# Nanobody variants against prefoldin subunit 4

The target is prefoldin subunit 4 from Strongyloididae, part of a chaperone complex that assists protein folding. Its binding site is a helical surface where a few hydrophobic side chains lie among many glutamates and lysines.

Target sequence: MSSSNLRVSKEDQAKINKFATGHAKSLALKREIEKLKTFLENCKEAEEEIMIVDSETIPYKVGNAFFELTVDEINDQLSKDFENHTSKLLEKESALEKVTKELEDLKKELYAKFGKAINLEAE

Starting nanobody (VHH), 116 residues: QLQLVESGGGLVQAGGSLRLSCTASGSSFAMGWFRQGPGKEREFVAVIFTRGGRTYYVDSVKGRFTISRDNAKNTLYLQMNSLKSEDTAVYYCAALSNRLSLDDYWGKGTRVTVSS

The two are predicted to dock like this:
Amino acid sequence: MSSSNLRVSKEDQAKINKFATGHAKSLALKREIEKLKTFLENCKEAEEEIMIVDSETIPYKVGNAFFELTVDEINDQLSKDFENHTSKLLEKESALEKVTKELEDLKKELYAKFGKAINLEAE
Amino acid sequence: QLQLVESGGGLVQAGGSLRLSCTASGSSFAMGWFRQGPGKEREFVAVIFTRGGRTYYVDSVKGRFTISRDNAKNTLYLQMNSLKSEDTAVYYCAALSNRLSLDDYWGKGTRVTVSS
Repeated sequence: MSSSNLRVSKEDQAKINKFATGHAKSLALKREIEKLKTFLENCKEAEEEIMIVDSETIPYKVGNAFFELTVDEINDQLSKDFENHTSKLLEKESALEKVTKELEDLKKELYAKFGKAINLEAE
Repeated sequence: QLQLVESGGGLVQAGGSLRLSCTASGSSFAMGWFRQGPGKEREFVAVIFTRGGRTYYVDSVKGRFTISRDNAKNTLYLQMNSLKSEDTAVYYCAALSNRLSLDDYWGKGTRVTVSS
């Protein structure tokens, strides 16, 4: 028998808050991962474009400035940028897997206790 | 197809050391270590890039673990020092043959157990 007086304990409210905080963290991680993947794809496209350029130097953005770099210098910079972003991607994907598992566990626990009284499905 | 075989796992006391090895049947642009602890998801540990030899580590192992590679033997190493109980896991070797792929090829894993 469901009661209109069903009360949420302090511990249950903390779990609901943890779910909300974890969901926000997962969305932020997904956005960071997408930005990293986009950057890596752009590096790959830039590498392909450099292979067909018939010039001794090419303007390349470093920070907020453009420098005339040789193909070898650009390849070195691209390799560094690629490796830095790949390492961040590996870290962020591991973090996302952890948060996703925590959210799945919290969701199961809260639905087992509150059933239809709570909606934790993401939008 | 790239084949990966890990070895070197075992039981070790906290504060101790182990060295893991992974032999690859071919070359790749990067190789790395991941681990999966009891009841946990697989997590990134370290990666080494073939061309420049640059290395990257998850914060929890920095200063304690060292990844290295012998390119002539296609063998990846993980030197694990100052081991803690939280390092208990199955350690997987992985190879990145595609710059956009994080885990194209995986070994079967080698178990490391750290006792107190």

Nothing here is measured: all structures and effects on binding are computed predictions. Residues are numbered sequentially along each chain, not by an antibody scheme. Each variant is compared with the template, the best design so far, which is initially the starting nanobody.

## F49R and Y56P

Binder F49 rests against target E83 and T86. Binder Y56 touches target E83, N84 and S87, hydrogen-bonding to N84. Would these swaps be predicted to mature affinity?

No, they sharply erode predicted affinity, and no reliable pose emerges. Proline removes the ring and may distort the backbone, while arginine may fit poorly against the helix, but their effects cannot be separated.

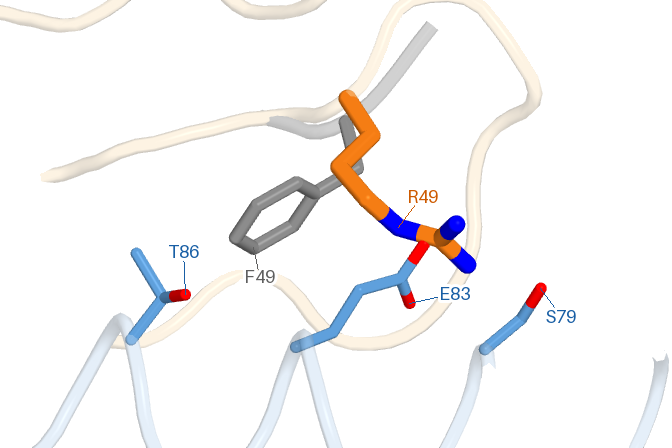
F49R laid onto the template's pose, with the old side chain gray, the new one orange, and target S79, E83 and T86 blue. The close-ups each come from a single predicted structure, whose polar contacts are dashed; a bond that most other predictions lack is treated as absent in the text.

## F49H and G52S

Binder F49 lies against target E83 and T86, while binder G52 makes no lasting contact. Is this variant expected to bind more tightly than the template?

Yes, it is predicted to bind more tightly, and it becomes the template. H49 keeps the ring's contacts and adds hydrogen bonds to target S87 and the E83 backbone. S52 also hydrogen-bonds to target E83, and binder Y56 leaves that residue while gaining target K88 and a hydrogen bond to E91. Polar groups probably suit this polar stretch of helix, though neither swap can take sole credit.

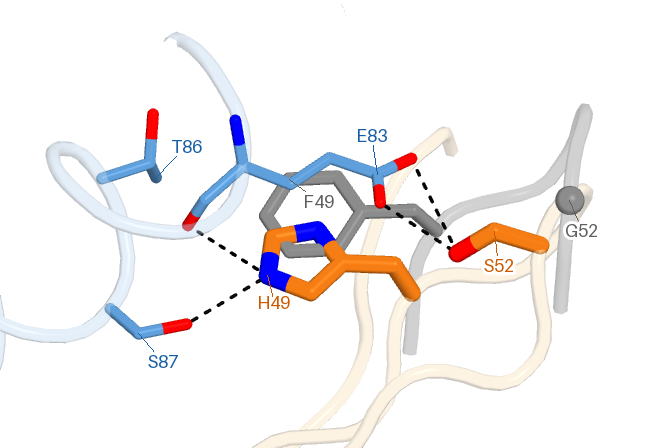
F49H and G52S with target E83, T86 and S87.

## F29N and S52R

Binder F29 grazes target F82 and T86, and binder S52 hydrogen-bonds to target E83. Is it fair to say that this variant outperforms the template in predicted binding?

No, it underperforms by a wide margin, and the complex cannot be modelled with confidence. Asparagine may deprive target F82 of a hydrophobic partner, or arginine may crowd the helix.

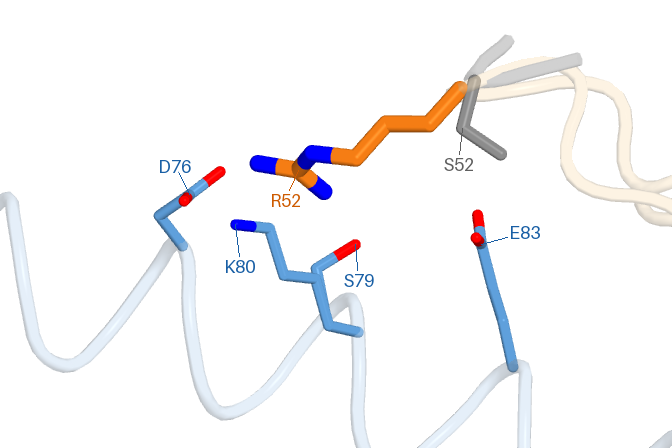
S52R laid onto the template's pose, with target D76, S79, K80 and E83.

## S97V

Binder S97, in the third binding loop, has no stable contact with the target. Would valine count as an affinity-maturing swap in the prediction?

No, predicted affinity stays flat, so S97 remains. Valine does not engage the target either, which probably explains the result. Elsewhere, binder L102 gains contact with target L90, and binder Y56 loses target K88.

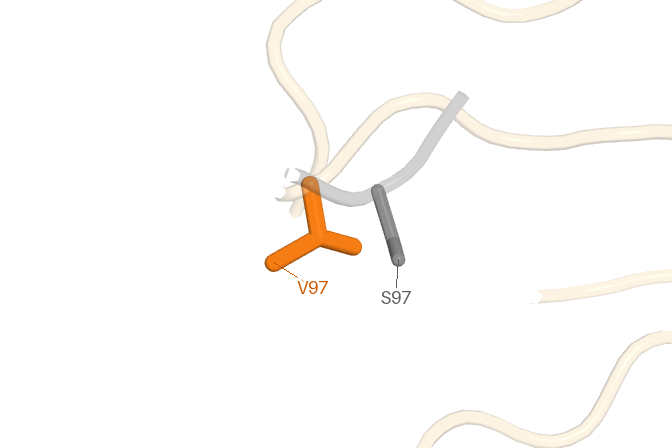
S97V, with no target residue close enough to draw.

## H49F and R99L

Binder H49 hydrogen-bonds to target S87 and the E83 backbone. Binder R99 forms a salt bridge with target E47 and leans on F82. Does this variant bind more tightly in the prediction?

No, computed binding is weaker. The nanobody takes a different pose, with F49 on target F67 and L69. L99 lies against target Y60, Q77 and L78, with backbone hydrogen bonds to Y60 and D81. Removing both polar anchors may leave too little to favor the original placement.

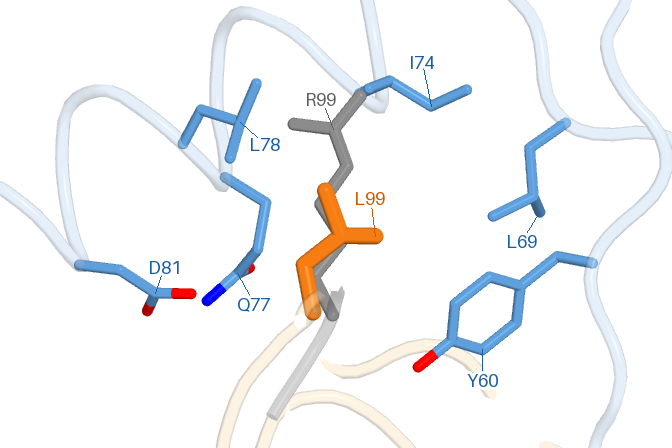
R99L, with the old binder laid onto the new pose beside target Y60, L69, I74, Q77, L78 and D81.

## D104K

Binder D104, near the end of the third binding loop, has no consistent target partner. Is it correct to say that lysine here outperforms the template in modelled binding?

Yes, it does, and this variant becomes the template. K104 rests against target L90, plausibly through the hydrocarbon part of its side chain. Reversing the charge may also suit nearby target E93, although no salt bridge appears.

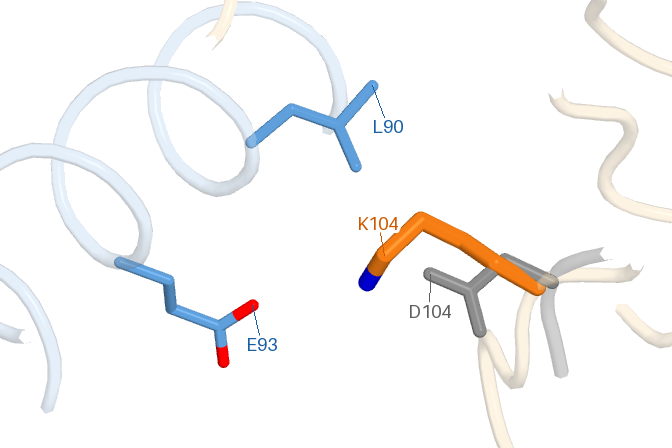
D104K with target L90 and E93.

## V47F

Binder V47 sits in the framework against target S87 and L90. Would phenylalanine be expected to mature affinity?

No, it erodes predicted affinity. F47 still touches target L90 but not S87, and binder F34 and L96 both lose their contacts with target L90. The larger ring seems to disturb the close-fitting cluster around that leucine.

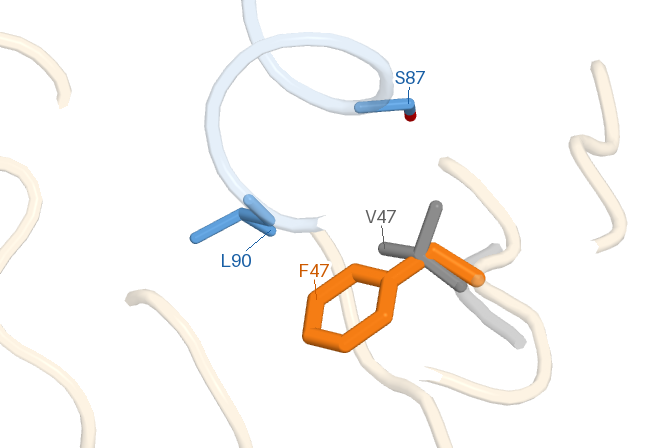
V47F with target S87 and L90.

## S52K

Binder S52, in the second binding loop, hydrogen-bonds to target E83. Is the lysine variant predicted to bind more tightly?

No, predicted binding is essentially unchanged, and serine stays. K52 gives up that bond for a salt bridge with target D76, apparently an even trade.

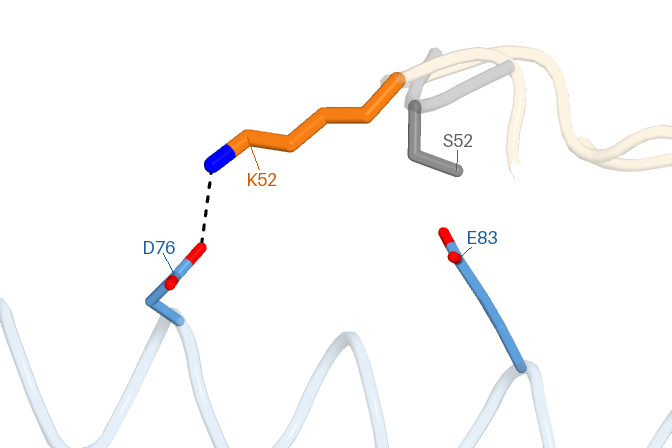
S52K with target D76 and E83.

## L100E

Binder L100 lies along target K44. Can the glutamate variant be said to outperform the template in computed binding?

No, it is on par, so leucine stays. E100 makes a salt bridge and a backbone hydrogen bond with target K44, while binder F34 loses target L90. The cost of drawing charged groups out of water may cancel the benefit of pairing them.

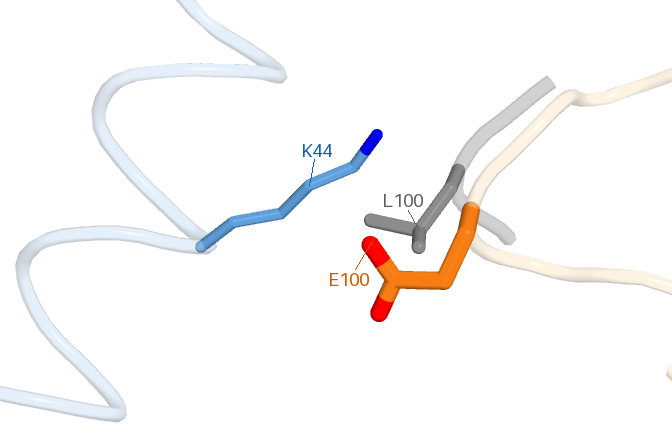
L100E with target K44.

## S52Y and Y56G

Binder S52 hydrogen-bonds to target E83. Binder Y56 spans target S87, K88 and E91, hydrogen-bonding to E91. Would this pair be considered affinity-maturing in the prediction?

No, predicted affinity falls steeply. Y52 spreads over target D76, S79, K80 and E83, with hydrogen bonds to D76 and E83, and binder R51 gains a salt bridge to target D76. However, G56 only brushes target S87, and binder F34, E41 and R42 lose target L90, K98 and S94, respectively. Gains at one end of the site seem unable to repay losses along the rest, though neither swap is isolated.

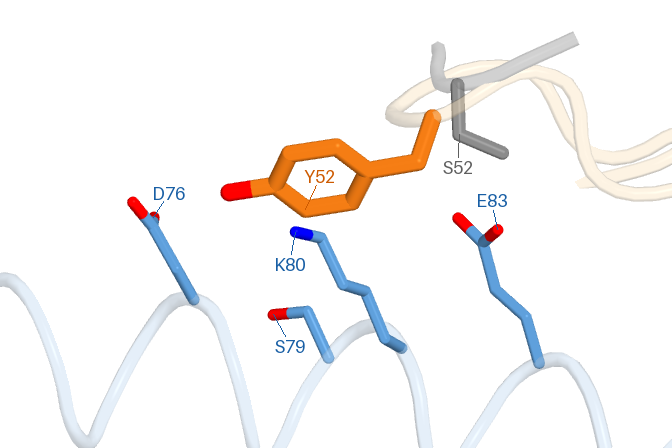
S52Y with target D76, S79, K80 and E83.

## V47Y

Binder V47 meets target S87 and L90. Is a variant with tyrosine here expected to bind more tightly?

No, predicted binding is far weaker, with no dependable pose. As with phenylalanine, the ring is probably too bulky, and burying its hydroxyl may add a further cost.

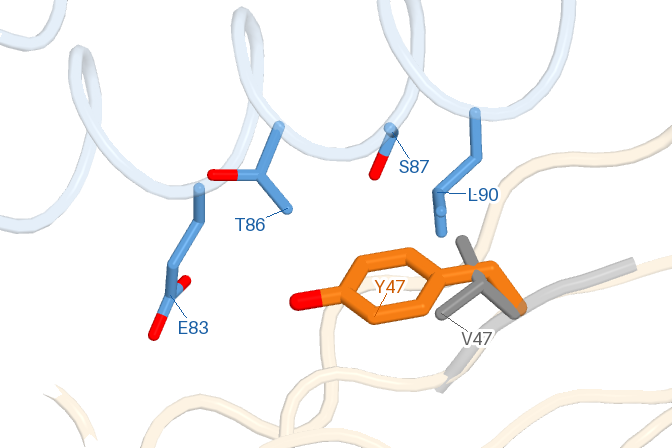
V47Y laid onto the template's pose, with target E83, T86, S87 and L90.

## R54Q

Binder R54 touches target K80 and forms a salt bridge with E83. Is it true that glutamine outperforms it in predicted binding?

No, the two perform alike, and arginine is retained. Q54 makes only glancing contact with target E83, so the lost salt bridge appears to contribute little overall.

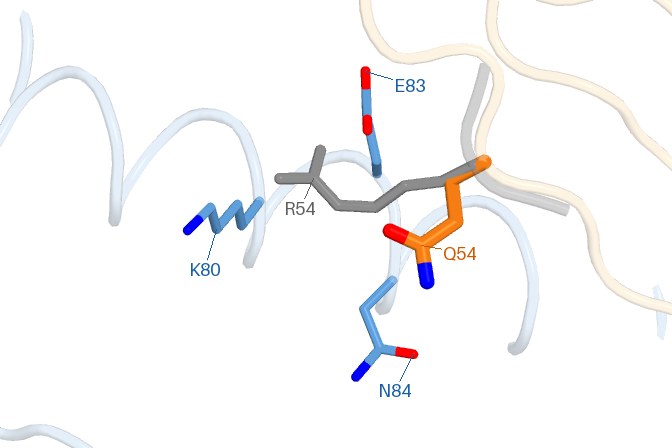
R54Q with target K80, E83 and N84.

## H49N and L100Y

Binder H49 engages target E83, T86 and S87, while binder L100 touches target K44. Does the modelled variant bind more tightly than the template?

No, its predicted binding is much weaker. N49 touches only target E83 and makes neither of histidine's hydrogen bonds, whereas Y100 keeps the contact with target K44. This points toward position 49, but a cost from tyrosine cannot be excluded.

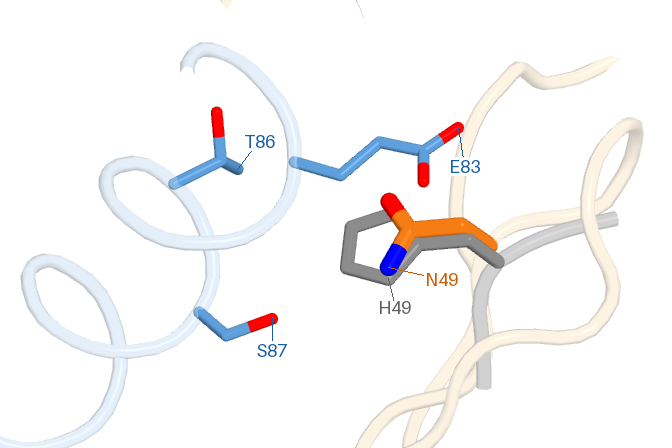
H49N with target E83, T86 and S87.

## F29W and S52K

Binder F29 rests on target F82, and binder S52 hydrogen-bonds to target E83. Is it accurate to say that this variant outperforms the template in predicted binding?

No, it underperforms. W29 reaches target F82 and T86, but K52 finds no stable partner, and binder F34 and L96 lose target L90. Since S52K alone is neutral, the likelier cause is tryptophan's bulk, on its own or combined with the lysine.

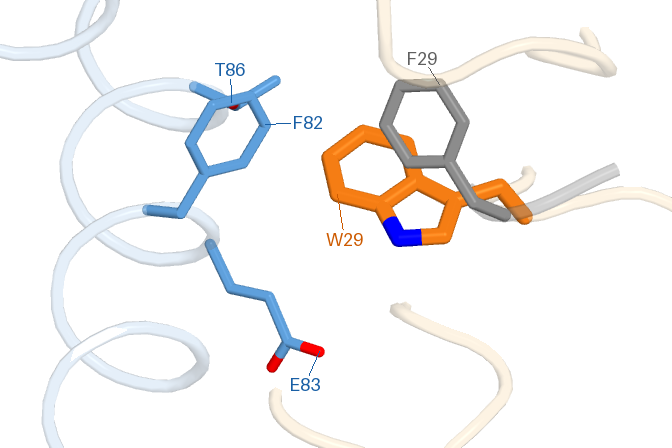
F29W with target F82, E83 and T86.

## H49F and R99L with K104 present

In the current template, binder H49 still hydrogen-bonds to target E83 and S87, and binder R99 pairs with target E47 and touches F82. Would these swaps be predicted to mature affinity in this setting?

No, they erode predicted affinity. F49 sits on target E83 and T86, and L99 on target F82, but the hydrogen bonds and salt bridge are gone. Binder F34, R42 and V47 also lose contacts, while binder R54 and Y56 gain some. Hydrophobic contact alone apparently cannot replace what this polar pair provides.

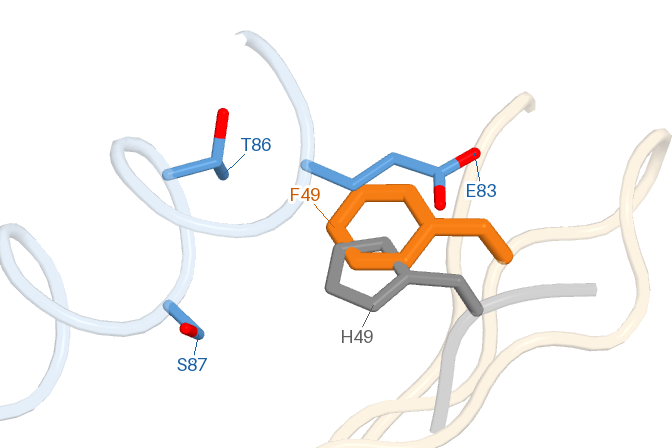
H49F with target E83, T86 and S87.

## V47Y and H49T

Binder V47 contacts target S87 and L90, and neighboring binder H49 engages target E83, T86 and S87. Is this variant predicted to bind more tightly?

No, computed binding is far weaker, and no convincing pose is found. V47Y alone does the same, so the result says little about threonine.

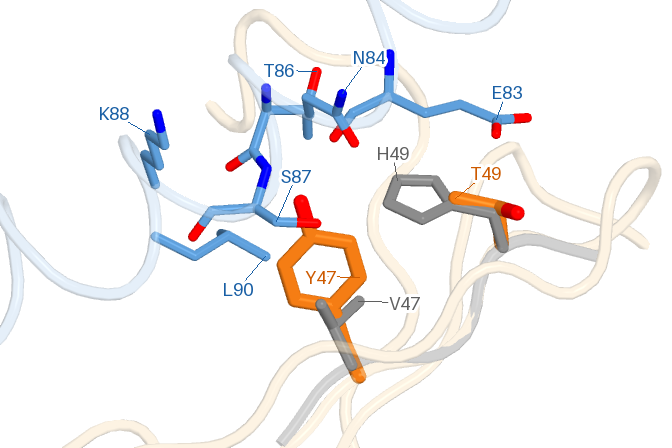
V47Y and H49T laid onto the template's pose, with target E83, N84, T86, S87, K88 and L90.

## L100Q

Binder L100 rests against target K44. Is it fair to say that glutamine here outperforms the template in modelled binding?

No, it is on par, and the template stands. Q100 replaces leucine's contact with a backbone hydrogen bond to target K44. Like the glutamate result, this suggests that the position need not be hydrophobic.

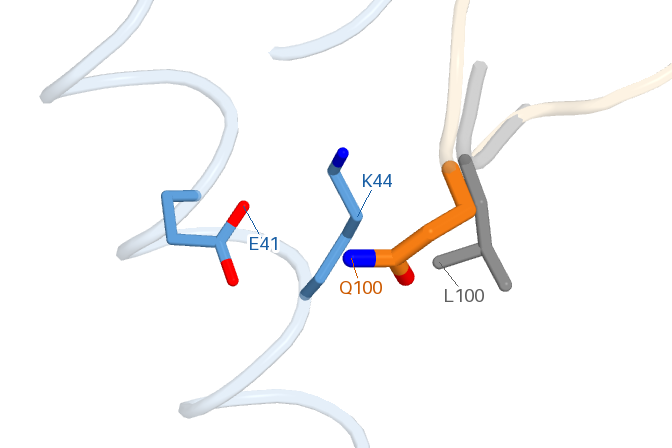
L100Q with target E41 and K44.

## What this target wants from a binder

The best design carries F49H, G52S and D104K. Its predicted binding is far better than that of the starting nanobody, and its interface is modelled with moderate confidence.

Final sequence: QLQLVESGGGLVQAGGSLRLSCTASGSSFAMGWFRQGPGKEREFVAVIHTRSGRTYYVDSVKGRFTISRDNAKNTLYLQMNSLKSEDTAVYYCAALSNRLSLDKYWGKGTRVTVSS

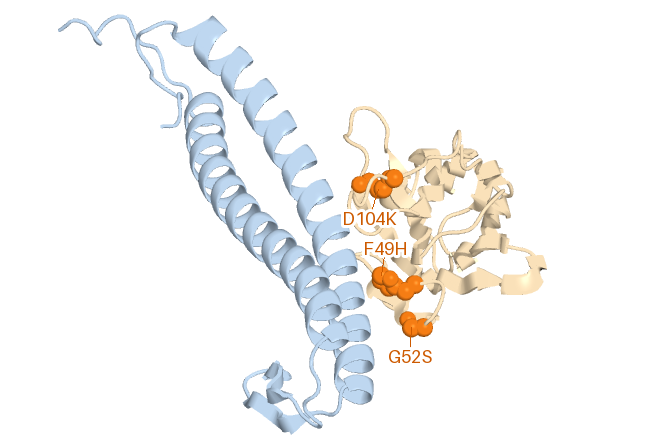
The final complex, with the target pale blue, the binder pale orange, and the side chains changed by F49H, G52S and D104K as orange spheres.

The predictions favor a binder that hydrogen-bonds to target E83 and S87 while closely surrounding target L90. Histidine at binder position 49, introduced together with serine at 52, supplies those bonds. Binder F34, F44, V47, L96 and K104 surround the leucine, with compact valine preferred at 47 and lysine preferred over aspartate at 104.

The favored design also keeps binder Y56 along target S87, K88 and E91, binder F29 on target F82, and binder R99 paired with target E47, although the evidence for these comes from double swaps. Binder positions 52, 54, 97 and 100 tolerate the single swaps tried, and new salt bridges at 52 or 100 bring no predicted gain.

The predictions argue against aromatic rings at binder position 47. They also disfavor the combinations that remove H49's hydrogen bonds, replace Y56 with glycine or proline, or exchange F29 for asparagine or tryptophan.